# Design review of a minibinder against a PPC domain-containing protein

The target was a PPC domain-containing protein from unclassified Candidatus Bipolaricaulota.

Target sequence: MIEVRKEEDVFVRMFDGEDLLAGLSGLSVDSALILGGIGMVRDLRLGYWNGNAYEEHRIDEPTELLTMQGNIAMHGSERVVHCHASVARRDGTVAGGHLLAAKVANTAEIALRLPPGISLERREEATGLIGLYPTG

Starting binder sequence: MKEIRIIPHDPGEEKEILKFVLENVKEDMIITIEKPYKVKKELEEFLKDFYEFVGKIGLDEGEFNGYDVNIEYFYKGNKLIIIIELKKIKSN

This is the structural model for those sequences.
Amino acid sequence: MIEVRKEEDVFVRMFDGEDLLAGLSGLSVDSALILGGIGMVRDLRLGYWNGNAYEEHRIDEPTELLTMQGNIAMHGSERVVHCHASVARRDGTVAGGHLLAAKVANTAEIALRLPPGISLERREEATGLIGLYPTG
Amino acid sequence: MKEIRIIPHDPGEEKEILKFVLENVKEDMIITIEKPYKVKKELEEFLKDFYEFVGKIGLDEGEFNGYDVNIEYFYKGNKLIIIIELKKIKSN
């Protein structure tokens, strides 16, 4: 992985075989916006929240990463990477959802921003949601 | 200050990326290479290989392409941290 940071701007290049979410967690930032990501991913797990659990869809073959956006926030001492993504299969069909897991296939190119003066915090709500609470 | 952090995934990535970064230096910067390890012997081999590379490209001469160069390393937790600082040389 390469991370380039200047002021609030962060750009990340990940290489083939890297863990996408572990790489983002490894930036060691407590609050960030994930503005966008492109590249390719494999061994993809996408989720849909059904009110009790994530319903998972798996795509093991390489796919084009079309969109990736979200945030990094703290839940107590735990760093939470919350992303949604859409991917294109070889035939051009698209799938998307809550990004649960992915490996980088070939490359991933990700832009982030550190929000000056804002802390992103997560708290467990009565519904069981680990909700986002911006502060600052 | 521009900060570049390299966390190599495959063997030799740190050298390839560092070479590209050094070919494109346009301002003062700090380059950090973070290498996790399970066994300390792996780090000794990594450091030996890294400093051999640094010598081959002339980065250990205290100056590189108009920049003063300082290289240091330390261990933190289960990681080797190498810090390369480049500061533009002022006219005397």

All structures and binding outcomes described here were computed, and no affinity measurement supports them.

1. Glu27Asp shortened a binder loop residue that formed a salt bridge with target Lys6. Predicted affinity was lower, and the starting design remained the incumbent. The variant could not be placed reliably on the target. Aspartate kept the negative charge, so the loss may have come from its shorter reach toward the lysine.

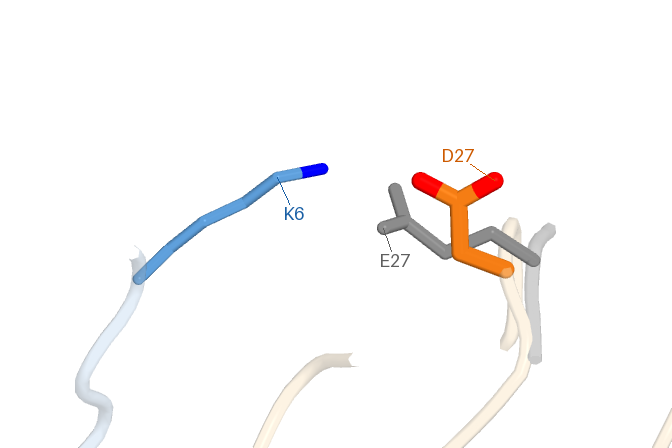
Glu27Asp is shown with target Lys6, with the old side chain in gray, the new one in orange and the target in blue. These views use one predicted model apiece and draw its polar contacts as dashes; the text follows the consensus of the predictions, so the two can differ.

2. Glu3Asp/Ile4Thr/Glu13Asp altered the binder's first strand and first helix. Glu3 had paired its backbone with target Arg5, Ile4 had rested on target Val4, and Glu13 had touched target Phe15 near the like-charged target Glu18. The variant was expected to be a weaker binder and was dropped. No dependable bound arrangement emerged. Aspartate's poor strand propensity or threonine's polarity may have contributed, but no edit was isolated.

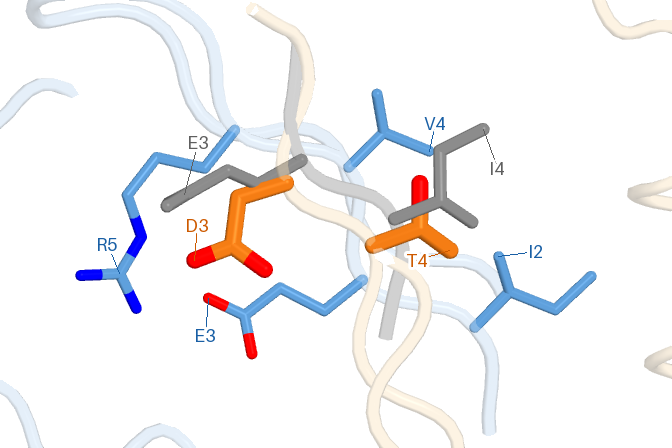
Glu3Asp and Ile4Thr are shown with target Ile2, Glu3, Val4 and Arg5.

3. Ile7Val trimmed a binder strand residue whose backbone was hydrogen-bonded to that of target Met1. Predicted affinity was higher, and this became the incumbent. Valine kept the bond, while binder Arg5 stopped packing against target Glu3. These contacts did not explain the gain, though a smaller, strand-favoring side chain may have fitted more easily.

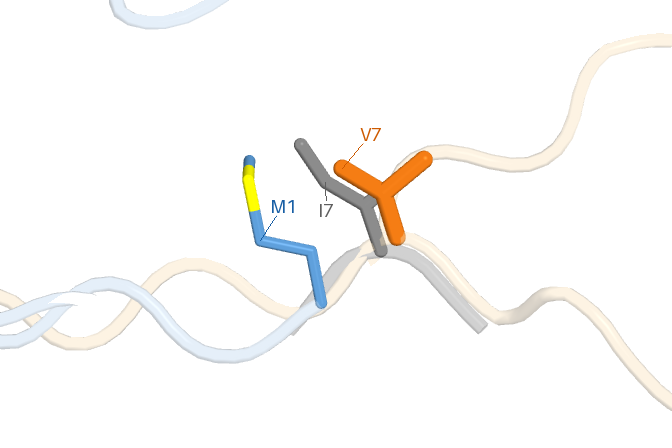
Ile7Val is shown with target Met1.

4. Lys2Val replaced a lysine early in the binder's first strand that lay against target Val4. The variant was expected to be a stronger binder and was carried forward. The new valine contacted target Lys6 instead. Removing a positive charge near that lysine probably helped, as may the preference of branched valine for strands.

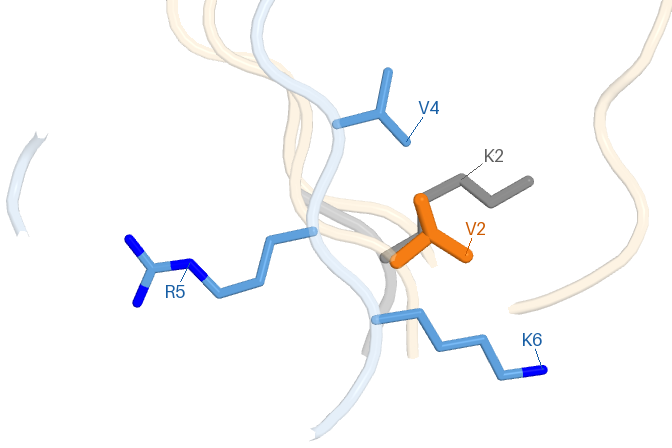
Lys2Val is shown with target Val4, Arg5 and Lys6.

5. Val7Tyr put an aromatic ring where the binder's valine paired its backbone with target Met1. Predicted affinity was far lower, so valine stayed. Tyrosine kept the pairing, leaned on target Met1 and hydrogen-bonded to target Glu3. However, binder Arg5 lost its salt bridge to that glutamate and its hydrogen bond to the backbone of target Gly26, suggesting that the ring displaced more valuable interactions than it added.

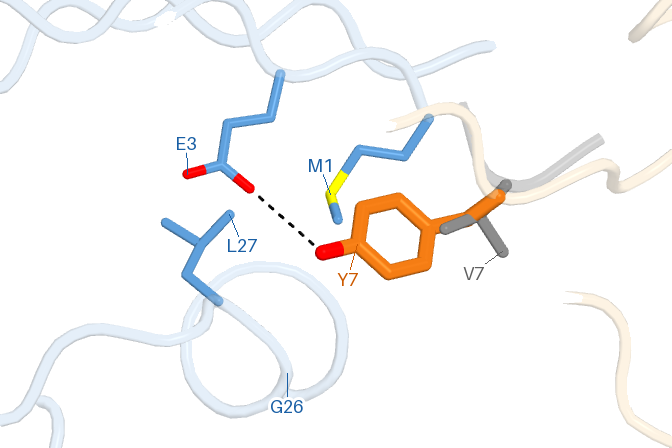
Val7Tyr is shown with target Met1, Glu3, Gly26 and Leu27.

6. Val7Leu/Glu13Phe/Ile17Lys changed the binder's backbone partner for target Met1 and two helix residues: Glu13, which by then only grazed target Phe15, and Ile17, which packed against target Ile2 and Phe15. A much weaker binder was predicted, and the incumbent stood. The complex was too uncertain to assign contacts. Placing lysine against a hydrophobic patch was a plausible cost, though inseparable from the other edits.

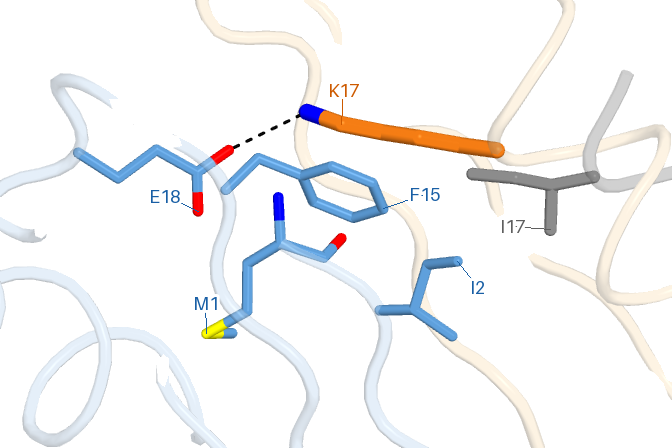
Ile17Lys is shown with target Met1, Ile2, Phe15 and Glu18.

7. Glu13Gln neutralized the binder helix residue that lightly touched target Phe15. Predicted affinity rose, and the edit joined the incumbent. Glutamine settled more fully against the phenylalanine ring. A neutral side chain of similar size was probably easier to accommodate there, and would also have avoided repulsion from nearby target Glu18.

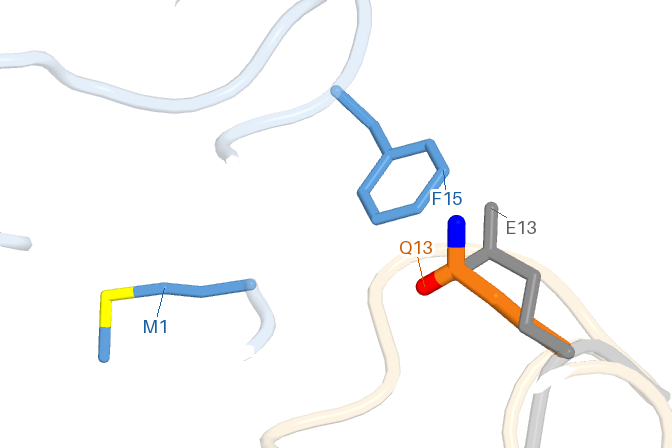
Glu13Gln is shown with target Met1 and Phe15.

8. Arg5Phe replaced the binder arginine that held target Glu3 through both a backbone hydrogen bond and a salt bridge. The variant was expected to be a far weaker binder and was set aside. Phenylalanine preserved the backbone bond and lay against target Met1 and Glu3, but this packing apparently could not replace the charge pair.

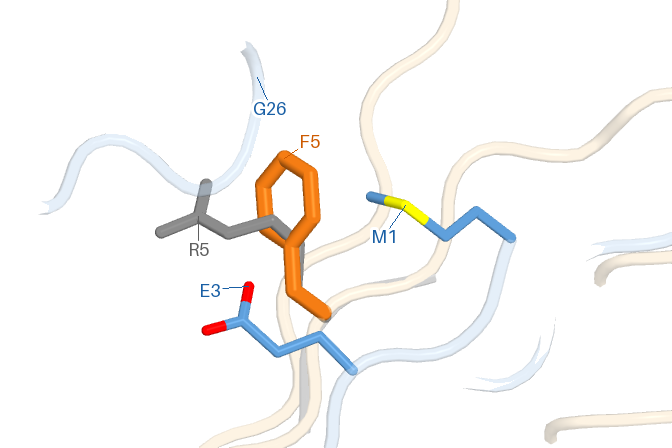
Arg5Phe is shown with target Met1, Glu3 and Gly26.

9. Glu3Trp enlarged a binder strand residue that met target Arg5 backbone to backbone. Predicted affinity was essentially unchanged, and the incumbent kept its glutamate. Tryptophan made the same hydrogen bond and added no contact, suggesting that this position contributed mainly through its main chain.

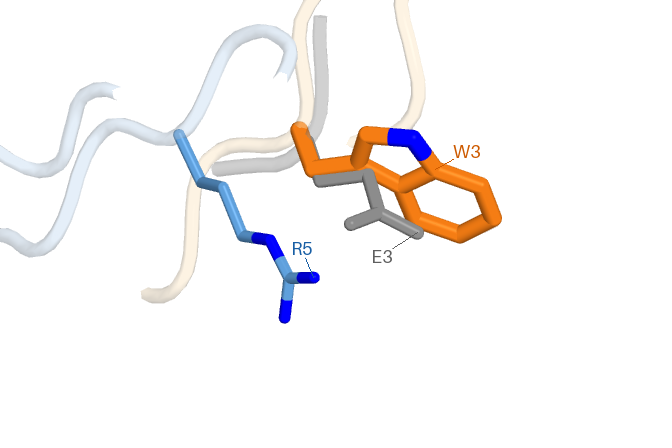
Glu3Trp is shown with target Arg5.

10. Ile6Gln introduced a polar side chain where the binder's isoleucine only brushed target Met1. Predicted affinity was much lower, and the edit was discarded. Glutamine touched the methionine just as lightly, while binder His9 gained a hydrogen bond to the backbone of target Asp16. The contacts left the loss unexplained; isoleucine may have supported the binder's own fold.

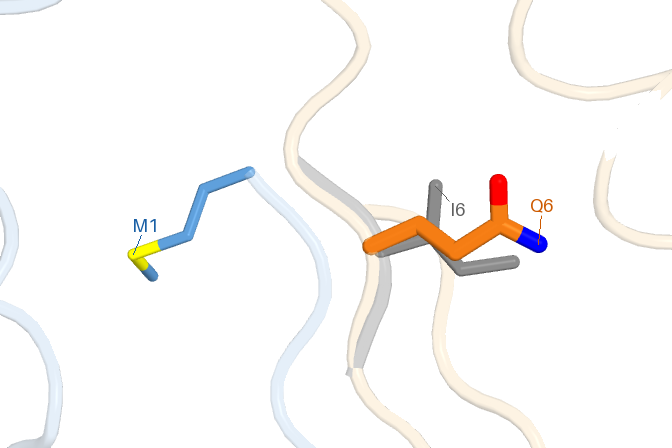
Ile6Gln is shown with target Met1.

11. Val7Phe replaced a binder valine that, in this incumbent, both paired with and packed against target Met1. A weaker binder was expected, so valine was retained. Phenylalanine kept both interactions. Elsewhere, binder Ile4 reached target Ile2, and binder Arg5 gained packing against target Leu27 and a hydrogen bond to its backbone. These additions did not account for the decline, although it fitted a preference for a compact residue at binder position 7.

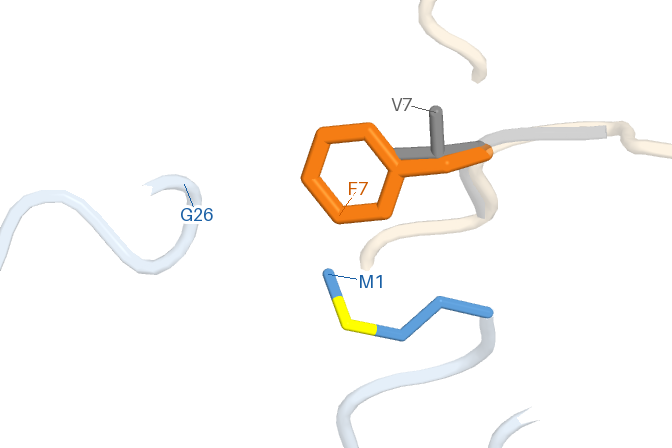
Val7Phe is shown with target Met1 and Gly26.

12. Arg5Met/Val7Trp/Glu27Trp replaced the binder residues that had, respectively, salt-bridged target Glu3, paired and packed with target Met1, and salt-bridged target Lys6. Predicted affinity fell sharply, leaving the incumbent in place. No reliable binding geometry was obtained. Removing both charged partners and adding bulk at position 7 could each have hurt, but their shares were unknown.

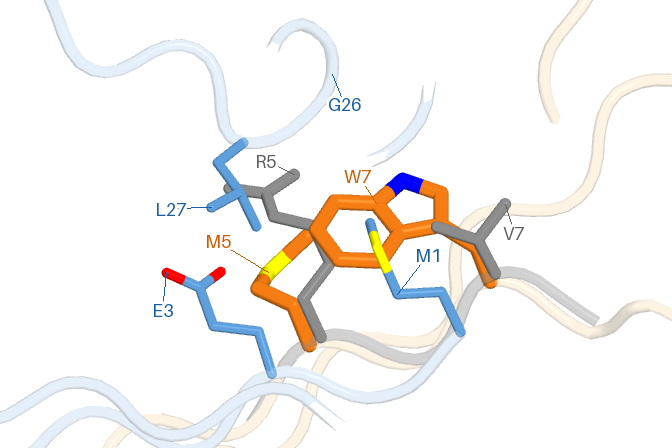
Arg5Met and Val7Trp are shown with target Met1, Glu3, Gly26 and Leu27.

13. Ile4Met placed a longer, more flexible side chain where the binder's isoleucine rested on target Val4. The variant was expected to bind about as well as the incumbent and was not adopted. Methionine touched both target Ile2 and Val4. Its wider reach may have been offset by the cost of ordering a flexible chain.

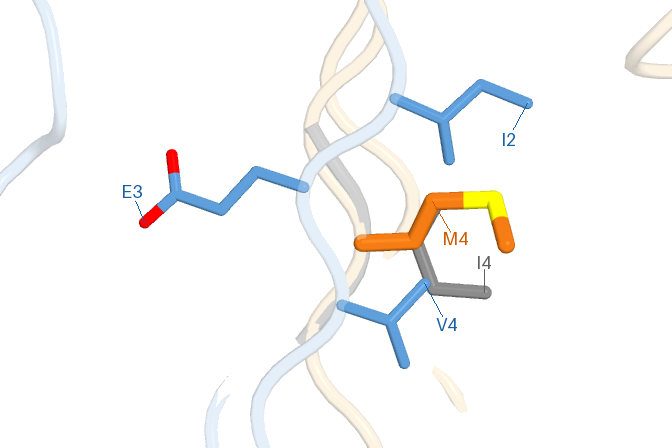
Ile4Met is shown with target Ile2, Glu3 and Val4.

14. Glu3Leu/His9Lys/Ile30Glu changed the binder's backbone partner for target Arg5, a loop histidine lying against target Glu18, and a second-strand residue with no consistent target contact. Predicted affinity stayed about level, and none of the edits was kept. Binder Leu3 preserved the pairing, and Glu30 made no lasting contact either. Binder Lys9 lay against target Phe15 and Asp16 and hydrogen-bonded to the latter's backbone. The edits may each have been tolerated, or their effects may have cancelled.

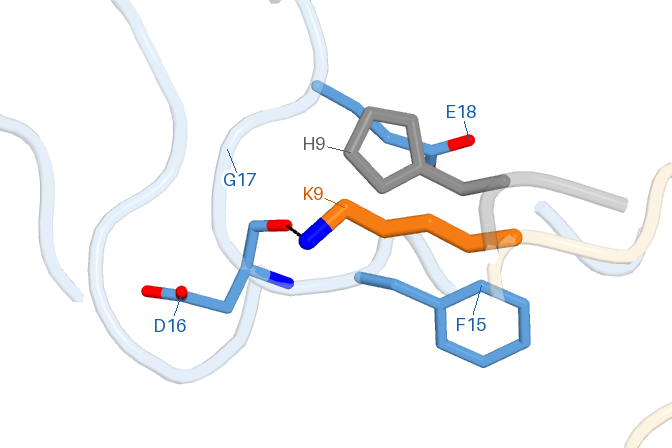
His9Lys is shown with target Phe15, Asp16, Gly17 and Glu18.

15. Ile4Val/Ile17Leu/Leu43Gly altered the binder's first strand and two helices. Ile4 had touched target Val4, Ile17 had touched target Ile2 and Phe15, and Leu43 had made no persistent target contact. Predicted affinity was higher, and all three edits entered the incumbent. Binder Val4 contacted target Ile2 and Val4, binder Leu17 kept only target Phe15, and binder Gly43 formed no steady contact. Binder Ile6 also gained packing against target Ile2. A better fit around that isoleucine was a possible reason, but no single edit could be credited.

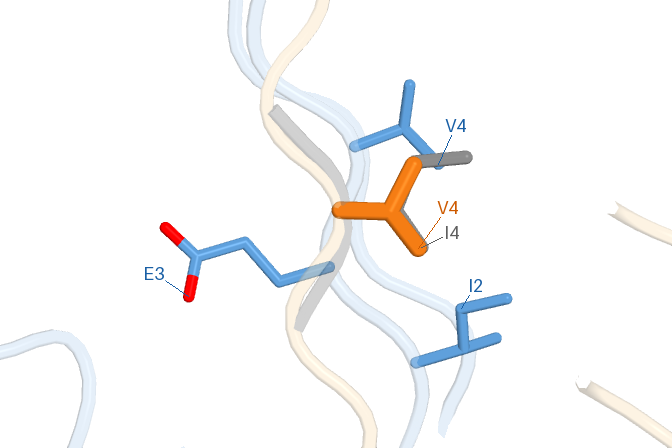
Ile4Val is shown with target Ile2, Glu3 and Val4.

16. Val2Tyr/Val7Gly/His9Asp changed binder residues that had, respectively, rested on target Lys6, paired with target Met1, and lain against target Gly17 and Glu18. The variant was expected to be a much weaker binder and was rejected. Tyrosine kept the lysine contact and glycine kept the backbone bond, while aspartate sat against the like-charged target Glu18. Charge repulsion and a strand loosened by glycine were plausible causes, though neither was tested alone.

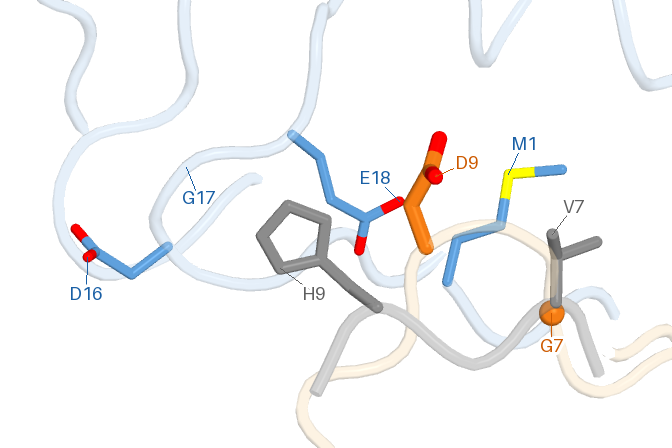
His9Asp and Val7Gly are shown with target Met1, Asp16, Gly17 and Glu18.

The best design overall was variant 15, which carried Lys2Val/Ile4Val/Ile7Val/Glu13Gln/Ile17Leu/Leu43Gly. Its predicted affinity was far higher than that of the starting design, and its interface was modelled with confidence.

Final binder sequence: MVEVRIVPHDPGQEKELLKFVLENVKEDMIITIEKPYKVKKEGEEFLKDFYEFVGKIGLDEGEFNGYDVNIEYFYKGNKLIIIIELKKIKSN

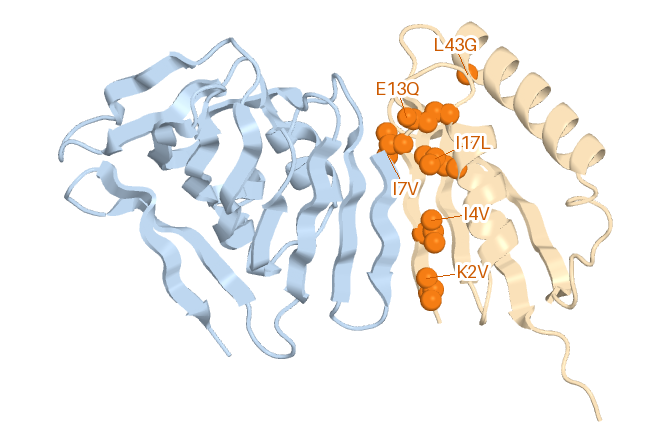
The whole final complex is shown with the target in pale blue, the binder in pale orange and side chains that differ from the start as orange spheres.

The predictions favored a binder strand paired with the target's N-terminal strand, with binder positions 3, 5 and 7 making backbone hydrogen bonds to target Arg5, Glu3 and Met1. Position 3 tolerated very different side chains, whereas position 7 did best with valine. Hydrophobic, strand-favoring residues suited position 2, against target Lys6, and positions 4 and 6, around target Ile2 and Val4. Two long, charged side chains complemented the target: binder Arg5 for target Glu3, and binder Glu27 for target Lys6. In the best design, neutral Gln13 and hydrophobic Leu17 met target Phe15, while binder His9 lay against target Gly17 and Glu18.

The predictions disfavored aromatic bulk at binder position 7, exchanging the charge at position 5 for a hydrophobic group, glutamine at position 6 and a shorter acid at position 27. On the less certain evidence of combined edits, they also argued against glycine at position 7, an acid near target Glu18 and lysine at position 17.